Substitutions in a nanobody designed against an ACT domain-containing protein

The target was an ACT domain-containing protein from Microbacterium, possibly one domain of it, with this sequence: MTIAHGQEADISLALPDRPGALADFGDALGRAGISVEGGGVWVHEGRGLAHFLVTDVPGATAALEAAGLGPVTASPVVSVRLAQDVPGQLGAFTRRLGDAGIRILVQYSDHDHRLIVVVPDEDGPAARTICEQWEQERIARGS

The binder was a nanobody that started from this sequence: EVQLVESGGGLVQAGGSLRLSCVASGITVSGRYMAWYRQPPGNERDWVATITAKAIVYADSVKGRFTVSRDNAKNTLYLQMNSLEPEDTATYYCWDHAGRIWGQGTLVTVSS

The two are predicted to dock like this:
């Protein structure tokens, strides 16, 4: 798994399922001057499963681990914009991934109205191609 | 056991065509998630195309020139390569997603 310098990525880690855990996370990144661009936390089996989009993966990892949080895992993402006024866009896009045999491991929206998706590493190239084709079709439609 | 055997590679002039075959045993190719990859000399493996029961997806660099198909009776996956360019020179591999099995590869050399 290779993430270029400055390339956005999904970072994931387990947070304690207790009051203040997400604040500790945010404070650690804030002290390092690092913003998250989207993501969320879901509690599952007594743990907070955290996934967030960042552009400074080394900086985020260092800041979180210095605060005793982690281990941090980073994954490349693919993304598309969906036509907001057209019902069924999520289903149509994710159907293309499904028809190509691609599992979705993580999905959330970023602060710029993009659908952010993490797929298995081996499916990255195909997923990126599908996303690019979707985007070209969306732009060509204009509507 | 599961085995994928590629063939059909060789030396070809730019602008020419080749058809690669991937004969499978131990699995059935019909409807199966399979893919073609290639490894240019001195470089990492690059994805070329994916085929599933419902879709075929091509890398932008080969779209319009390469075609993936299956012959279910022969349990064989094909890669038809047209309008070949020197940049297509690589060892080509067939890949089975479910088994995570690679073939041994077949070398394609495109000369100018």
């Amino acid at each position: 798994m290779t993430i270029a310098h400055g390339q956005e990525a999904d970072i994931s880690l387990a947070l304690p399922d207790r009051p203040g855990a997400l604040a500790d996370f945010g404070d650690a990144l804030g002290r390092a001057g690092i913003s998250v661009e989207g993501g969320g936390v879901w509690v599952h089996e007594g743990r907070g499963l955290a996934h967030f989009l960042v552009t400074d993966v080394p900086g985020a990892t260092a800041a979180l681990e210095a605060a005793g949080l982690g281990p941090v895992t980073a994954s490349p993402v693919v993304s598309v914009r969906l036509a907001q006024d057209v019902p069924g866009q999520l289903g149509a896009f994710t159907r293309r991934l499904g028809d190509a045999g691609i599992r979705i491991l993580v999905q959330y929206s970023d602060h710029d109205h993009r659908l952010i998706v993490v797929v298995p590493d081996e499916d990255g190239p195909a997923a990126r191609t599908i996303c690019e084709q979707w985007e070209q079709e969306r732009i060509a439609r204009g509507s | 056991e599961v085995q994928l055997v590629e063939s059909g590679g060789g030396l070809v002039q730019a602008g020419g065509s080749l058809r690669l075959s991937c004969v499978a045993s131990g699995i059935t190719v019909s409807g199966r998630y399979m893919a073609w990859y290639r490894q240019p000399p001195g470089n990492e493996r690059d994805w070329v195309a994916t085929i599933t029961a419902k879709a075929i997806v091509y890398a932008d660099s080969v779209k319009g020139r390469f075609t993936v198909s299956r012959d279910n009776a022969k349990n064989t996956l094909y890669l038809q390569m047209n309008s070949l360019e020197p940049e297509d020179t690589a060892t080509y591999y067939c890949w089975d997603h479910a088994g995570r099995i690679w073939g041994q590869g077949t070398l394609v050399t495109v000369s100018s």

The site on the target was mostly helical and rich in acidic residues. It took in Arg95, Asp99 and Ala100, the loop residues Gly101 and Ile102, and a helical stretch from Glu122 to Gln133. The nanobody, numbered sequentially along its chain, met it with all three CDRs and part of the framework. All the structures and binding outcomes here were computed, and none was measured. Each design was made from the best one so far, the parent sequence, and compared with it.

We begin in CDR1 with Y33E, which made predicted binding much weaker. The binder's Tyr33 had rested against target Gly101 and hydrogen-bonded to Asp123, whereas the variant could not be placed reliably on the target. Glutamate removed the ring and probably brought a repelling charge up to Asp123.

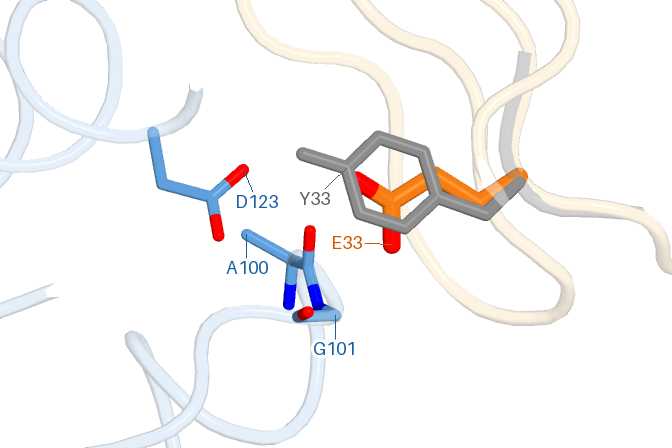
Y33E laid onto the parent's pose, with the old side chain gray, the new one orange and target Ala100, Gly101 and Asp123 blue. These views use one predicted model apiece and draw its polar contacts as dashes; some don't hold up in repeat predictions, and the text doesn't count them.

With A55T/Y58D in CDR2, predicted binding was also far weaker. The binder's Ala55 had sat against target Asp99, and Tyr58 had only grazed Thr129. No dependable complex emerged. A branched side chain may have crowded Asp99, or the added acid may have suited this surface poorly.

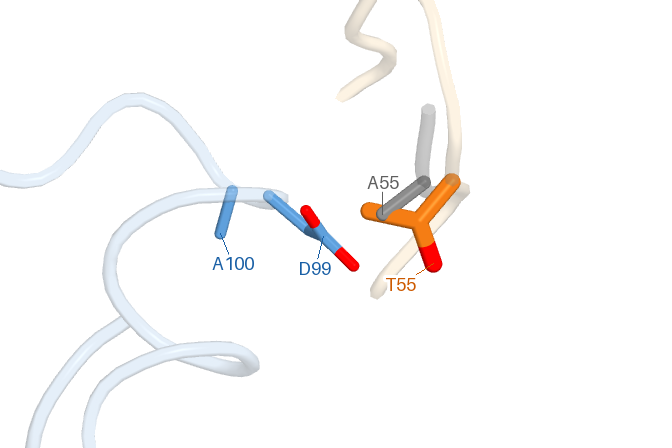
A55T on the parent's pose, beside target Asp99 and Ala100.

Y33A/K54N gave much weaker predicted binding, with no clear docking position. Alanine could not reproduce the tyrosine's hydrogen bond to target Asp123. The binder's Lys54, in CDR2, had lain against target Asp99 and near the like charge of Arg95, and asparagine made it shorter and neutral. Either loss could have been responsible.

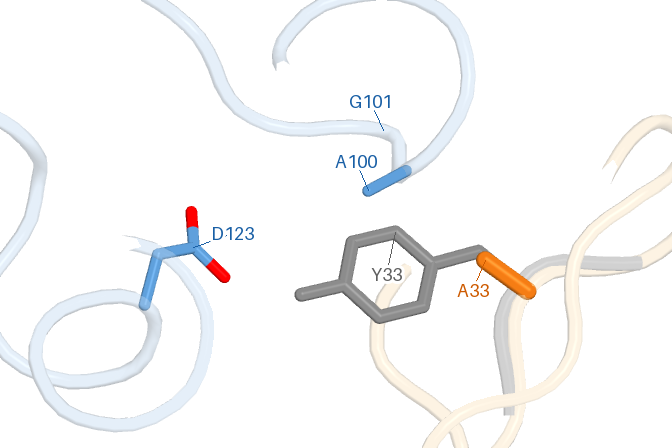
Y33A on the parent's pose, near target Gly101 and Asp123.

Y33W weakened predicted binding sharply, and the model could not settle on an arrangement. Tryptophan is aromatic and can donate a hydrogen bond, but its larger ring and differently placed donor probably could not match tyrosine's fit against target Gly101 and Asp123.

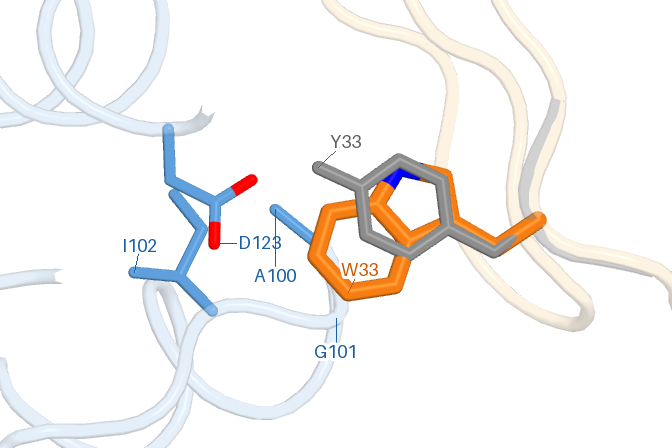
Y33W overlaid on the parent, with target Gly101, Ile102 and Asp123.

For Y58G/R100A, predicted binding was again much weaker and the placement uncertain. Glycine gave up Tyr58's light touch on target Thr129 and may have loosened the binder's backbone. Alanine removed the salt bridge from Arg100, in CDR3, to target Glu122. That looked the greater loss, although the substitutions were not separated.

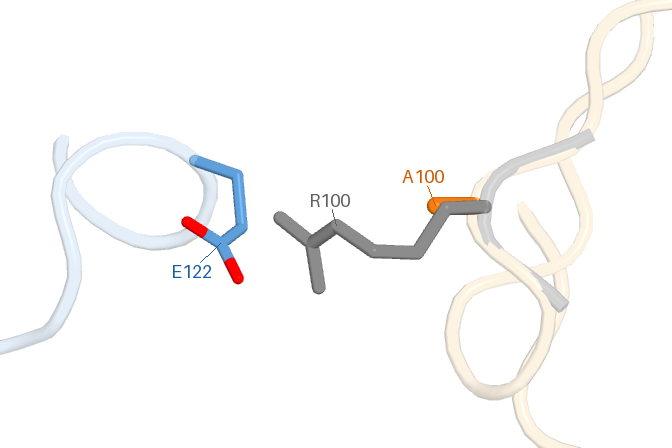
R100A on the parent's pose, opposite target Glu122.

R100K made predicted binding stronger. The binder's Lys100 formed a salt bridge with target Glu122, just as arginine had, so the contacts alone did not explain the gain. Lysine's smaller charged tip may have been easier to accommodate. This design became the parent sequence, and Lys100 was carried forward.

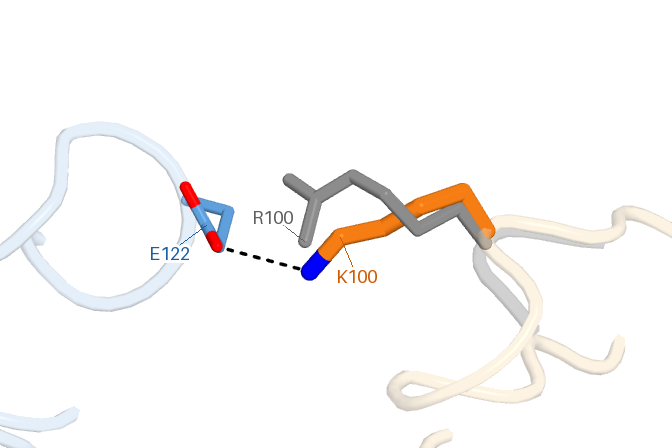
R100K next to target Glu122.

On that background, Y33F/A55R led to far weaker predicted binding and no trustworthy pose. Phenylalanine kept the ring that had lain on target Gly101 but lacked the hydroxyl for Asp123. Arginine offered a complementary charge to target Asp99, yet may have been too large for the space alanine had filled.

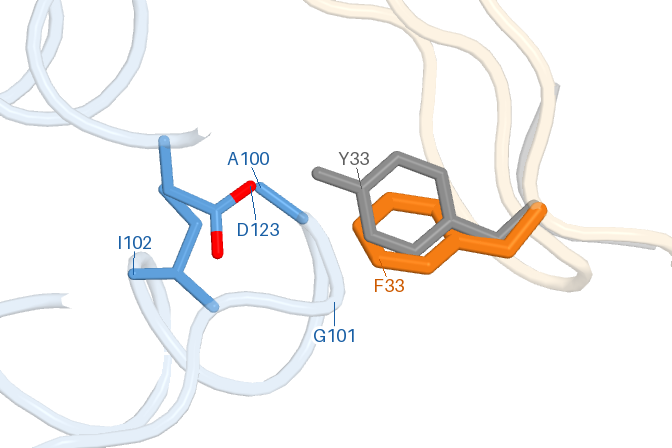
Y33F on the parent's pose, near target Gly101 and Asp123.

G99V, in CDR3, left predicted binding about the same. Neither glycine nor valine at this binder position made lasting contact with the target, which may be why the exchange was tolerated. Nearby, the binder's Trp95 picked up a contact with target Glu122 that the starting design had also shown, but to no clear benefit. The parent sequence was kept.

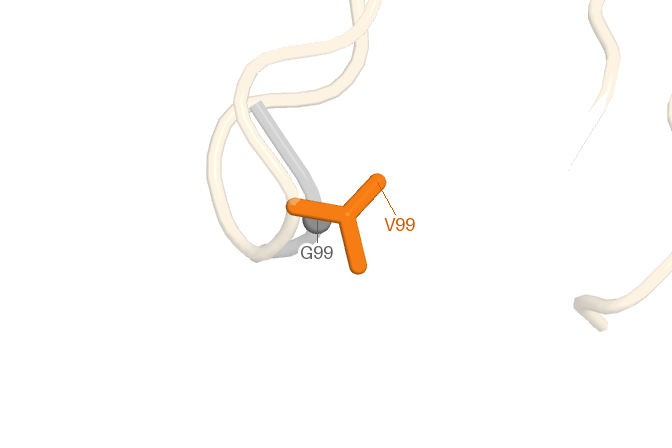
G99V, with no target residue close enough to be drawn.

Predicted binding became much weaker with Y33D, and the complex was poorly defined. Like glutamate, aspartate replaced a hydrogen-bond donor with a negative charge facing target Asp123. That both acids fared this way suggested repulsion, on top of the lost ring contact with Gly101.

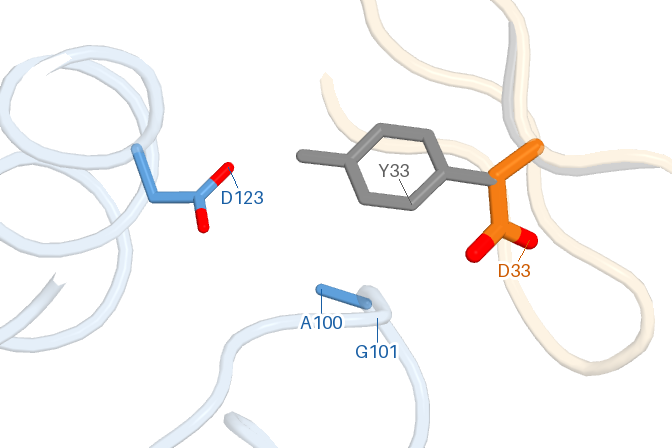
Y33D overlaid on the parent, with target Gly101 and Asp123.

Y33D/Y58F likewise gave far weaker predicted binding without a reliable pose. The binder's Tyr58 had only brushed target Thr129 and Gln133, and phenylalanine was a mild replacement. Since Y33D alone had been enough to produce this outcome, little could be learned about position 58.

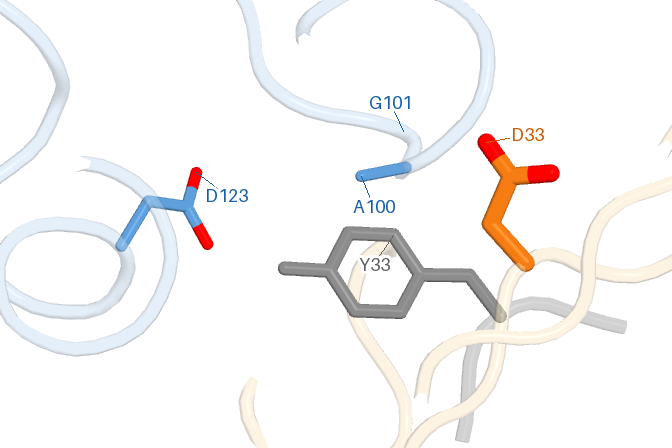
Y33D shown with target Ala100, Gly101 and Asp123.

Under Y33F/A55N, predicted binding was much weaker and the docking unresolved. The hydroxyl that had reached target Asp123 was missing again, while a larger, polar side chain replaced the binder's alanine against target Asp99. Phenylalanine had now appeared with two different partners at position 55, which made it a suspect without isolating it.

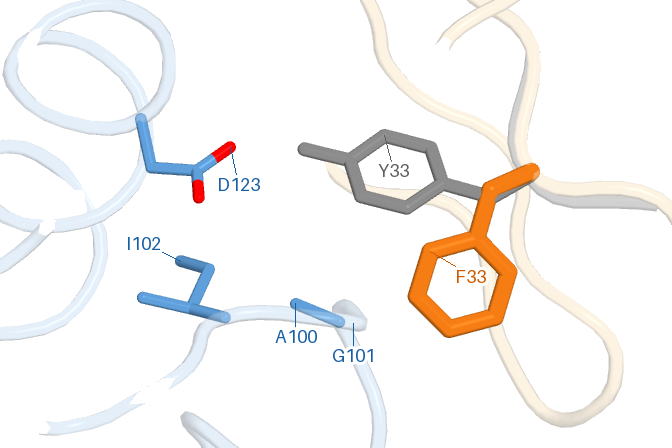
Y33F laid onto the parent's pose, beside target Ala100, Gly101 and Asp123.

T50F/H97Y produced far weaker predicted binding. The binder's Thr50, in CDR2, had lightly touched target Ala100 and Ala126, and His97, in CDR3, had skimmed Glu122 and Asp123. The variant found no convincing position, so a light contact perhaps did not mean there was room for a larger side chain.

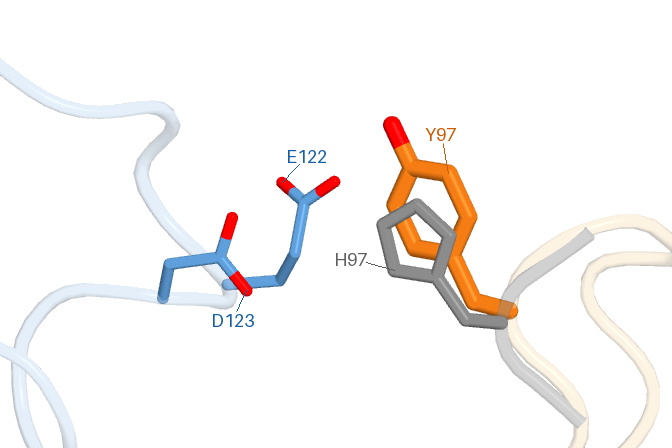
H97Y on the parent's pose, near target Glu122 and Asp123.

K54D by itself made predicted binding much weaker, leaving the pose in doubt. An acid might have paired with target Arg95, whose charge had been close to that of the binder's lysine. But the lysine had lain directly on target Asp99, and repulsion from that neighbor probably mattered more.

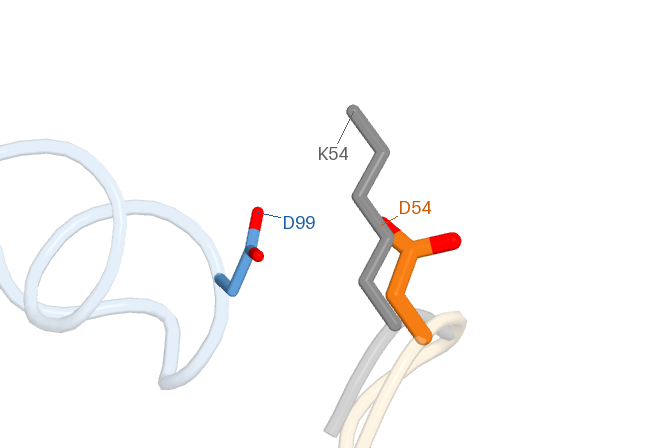
K54D overlaid on the parent, next to target Asp99.

With V57I/H97Y, predicted binding came out far weaker, and no placement could be trusted. The binder's Val57, in CDR2, had made a hydrophobic contact with target Ile130, and isoleucine added just one carbon. Tyrosine again replaced His97 beside target Glu122 and Asp123. It was the likelier cause, having also appeared with T50F, but it was not tested alone.

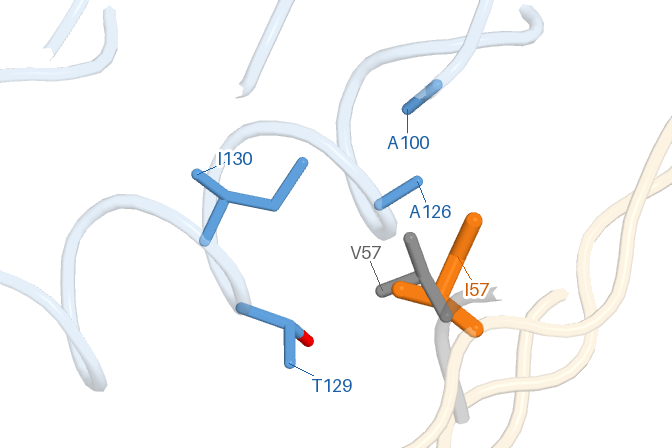
V57I among target Ala100, Ala126, Thr129 and Ile130.

K54R left predicted binding essentially unchanged. The binder's arginine still lay against target Asp99 and now formed a salt bridge with it, and the close approach to Arg95 was gone. These better-looking contacts brought no clear gain, so the parent sequence kept Lys54. Set beside K54D, the result suggested that either long, positive side chain suited this position.

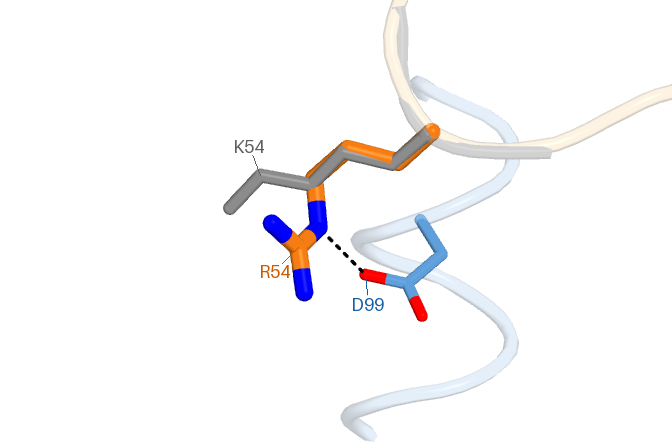
K54R beside target Asp99.

K54Y/H97K made predicted binding far weaker, with no well-defined complex. Tyrosine took away the binder's positive charge next to target Asp99. Lysine at position 97 added one near target Glu122 and Asp123, but either it fitted poorly or it could not make up for that loss.

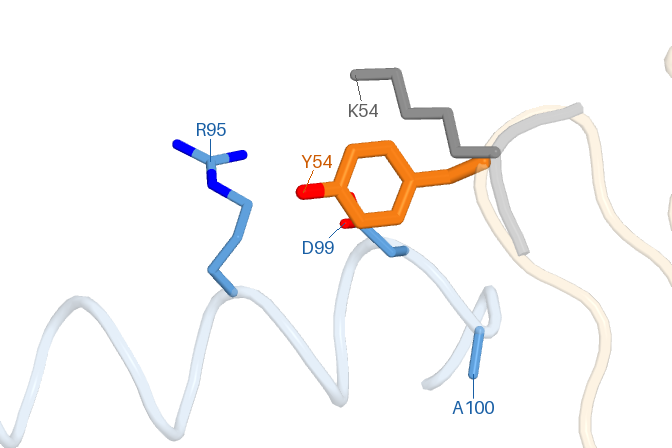
K54Y on the parent's pose, with target Arg95, Asp99 and Ala100.

S30E/Y33K, both in CDR1, made predicted binding much stronger. The binder's Lys33 lay against target Gly101 as tyrosine had, added a hydrogen bond to its backbone, and formed a salt bridge with Asp123 in place of the earlier hydrogen bond. A slender chain ending in a positive donor seemed to suit this spot better than a ring. Position 30 had no steady contact as serine or glutamate, so lysine was the likelier source of the gain, though neither substitution was tried alone. Both were carried into the new parent sequence.

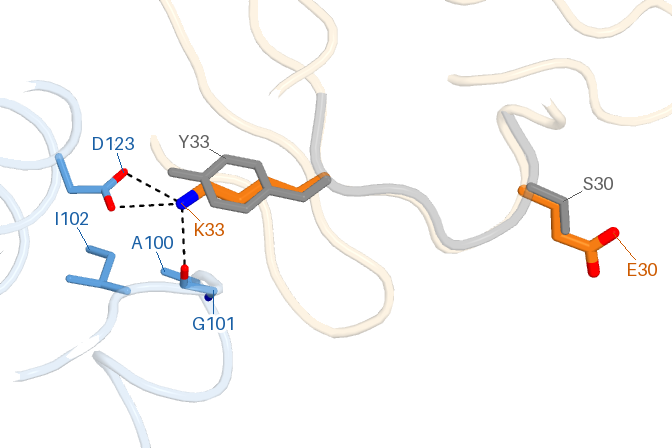
Y33K and S30E, with target Ala100, Gly101, Ile102 and Asp123.

From there, K33F/Y58R gave much weaker predicted binding, and the model lost its clear placement. Phenylalanine could make neither the salt bridge to target Asp123 nor the hydrogen bond to the Gly101 backbone. That was a plausible cause, although arginine in place of the binder's Tyr58, which had just touched target Thr129, may have contributed.

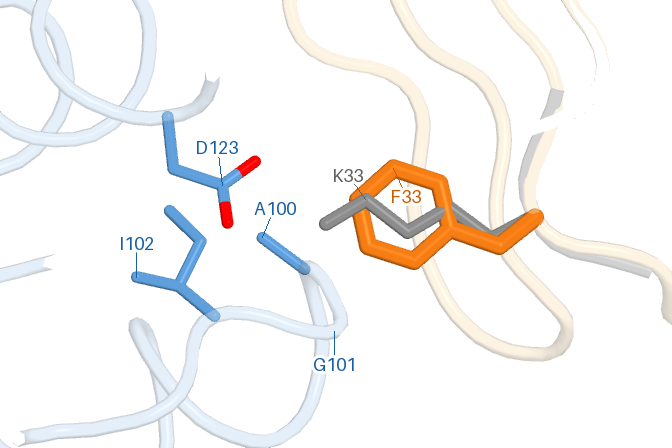
K33F on the parent's pose, near target Gly101 and Asp123.

The best design overall was therefore S30E/Y33K/R100K, with a confidently modelled interface and much stronger predicted binding than the start. Its sequence was: EVQLVESGGGLVQAGGSLRLSCVASGITVEGRKMAWYRQPPGNERDWVATITAKAIVYADSVKGRFTVSRDNAKNTLYLQMNSLEPEDTATYYCWDHAGKIWGQGTLVTVSS

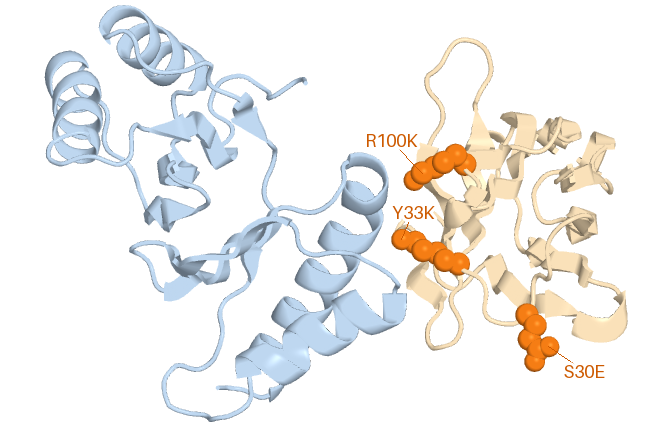
The whole final complex, with the target pale blue, the binder pale orange and the side chains that differ from the start as orange spheres.

Taken together, the predictions favored positive side chains facing the target's acids: lysine at binder position 33 for Asp123 and the Gly101 backbone, lysine over arginine at position 100 for Glu122, and either at position 54 for Asp99. In the best design, the binder's His97 also hydrogen-bonded to target Glu122, and Thr52 bonded to the backbone of Asp99 while resting on Ala100. The binder's Ala55 sat against target Asp99, and hydrophobic side chains covered the helix, with framework Trp47 on Pro125, Ala126 and Thr129, and Val57 on Thr129 and Ile130. The binder's Asp60 remained near the like charge of target Glu132, and no design tested a change there.

The predictions argued against acids at binder positions 33 and 54, and against tryptophan at 33. Less firmly, because these substitutions came only in pairs, they also disfavored alanine or phenylalanine at 33, losing the charge at 100, enlarging Thr50, Ala55 or Val57, and replacing Tyr58 or His97. What they favored was a positive charge placed within reach of each of the target's Asp99, Glu122 and Asp123, with little added bulk around it.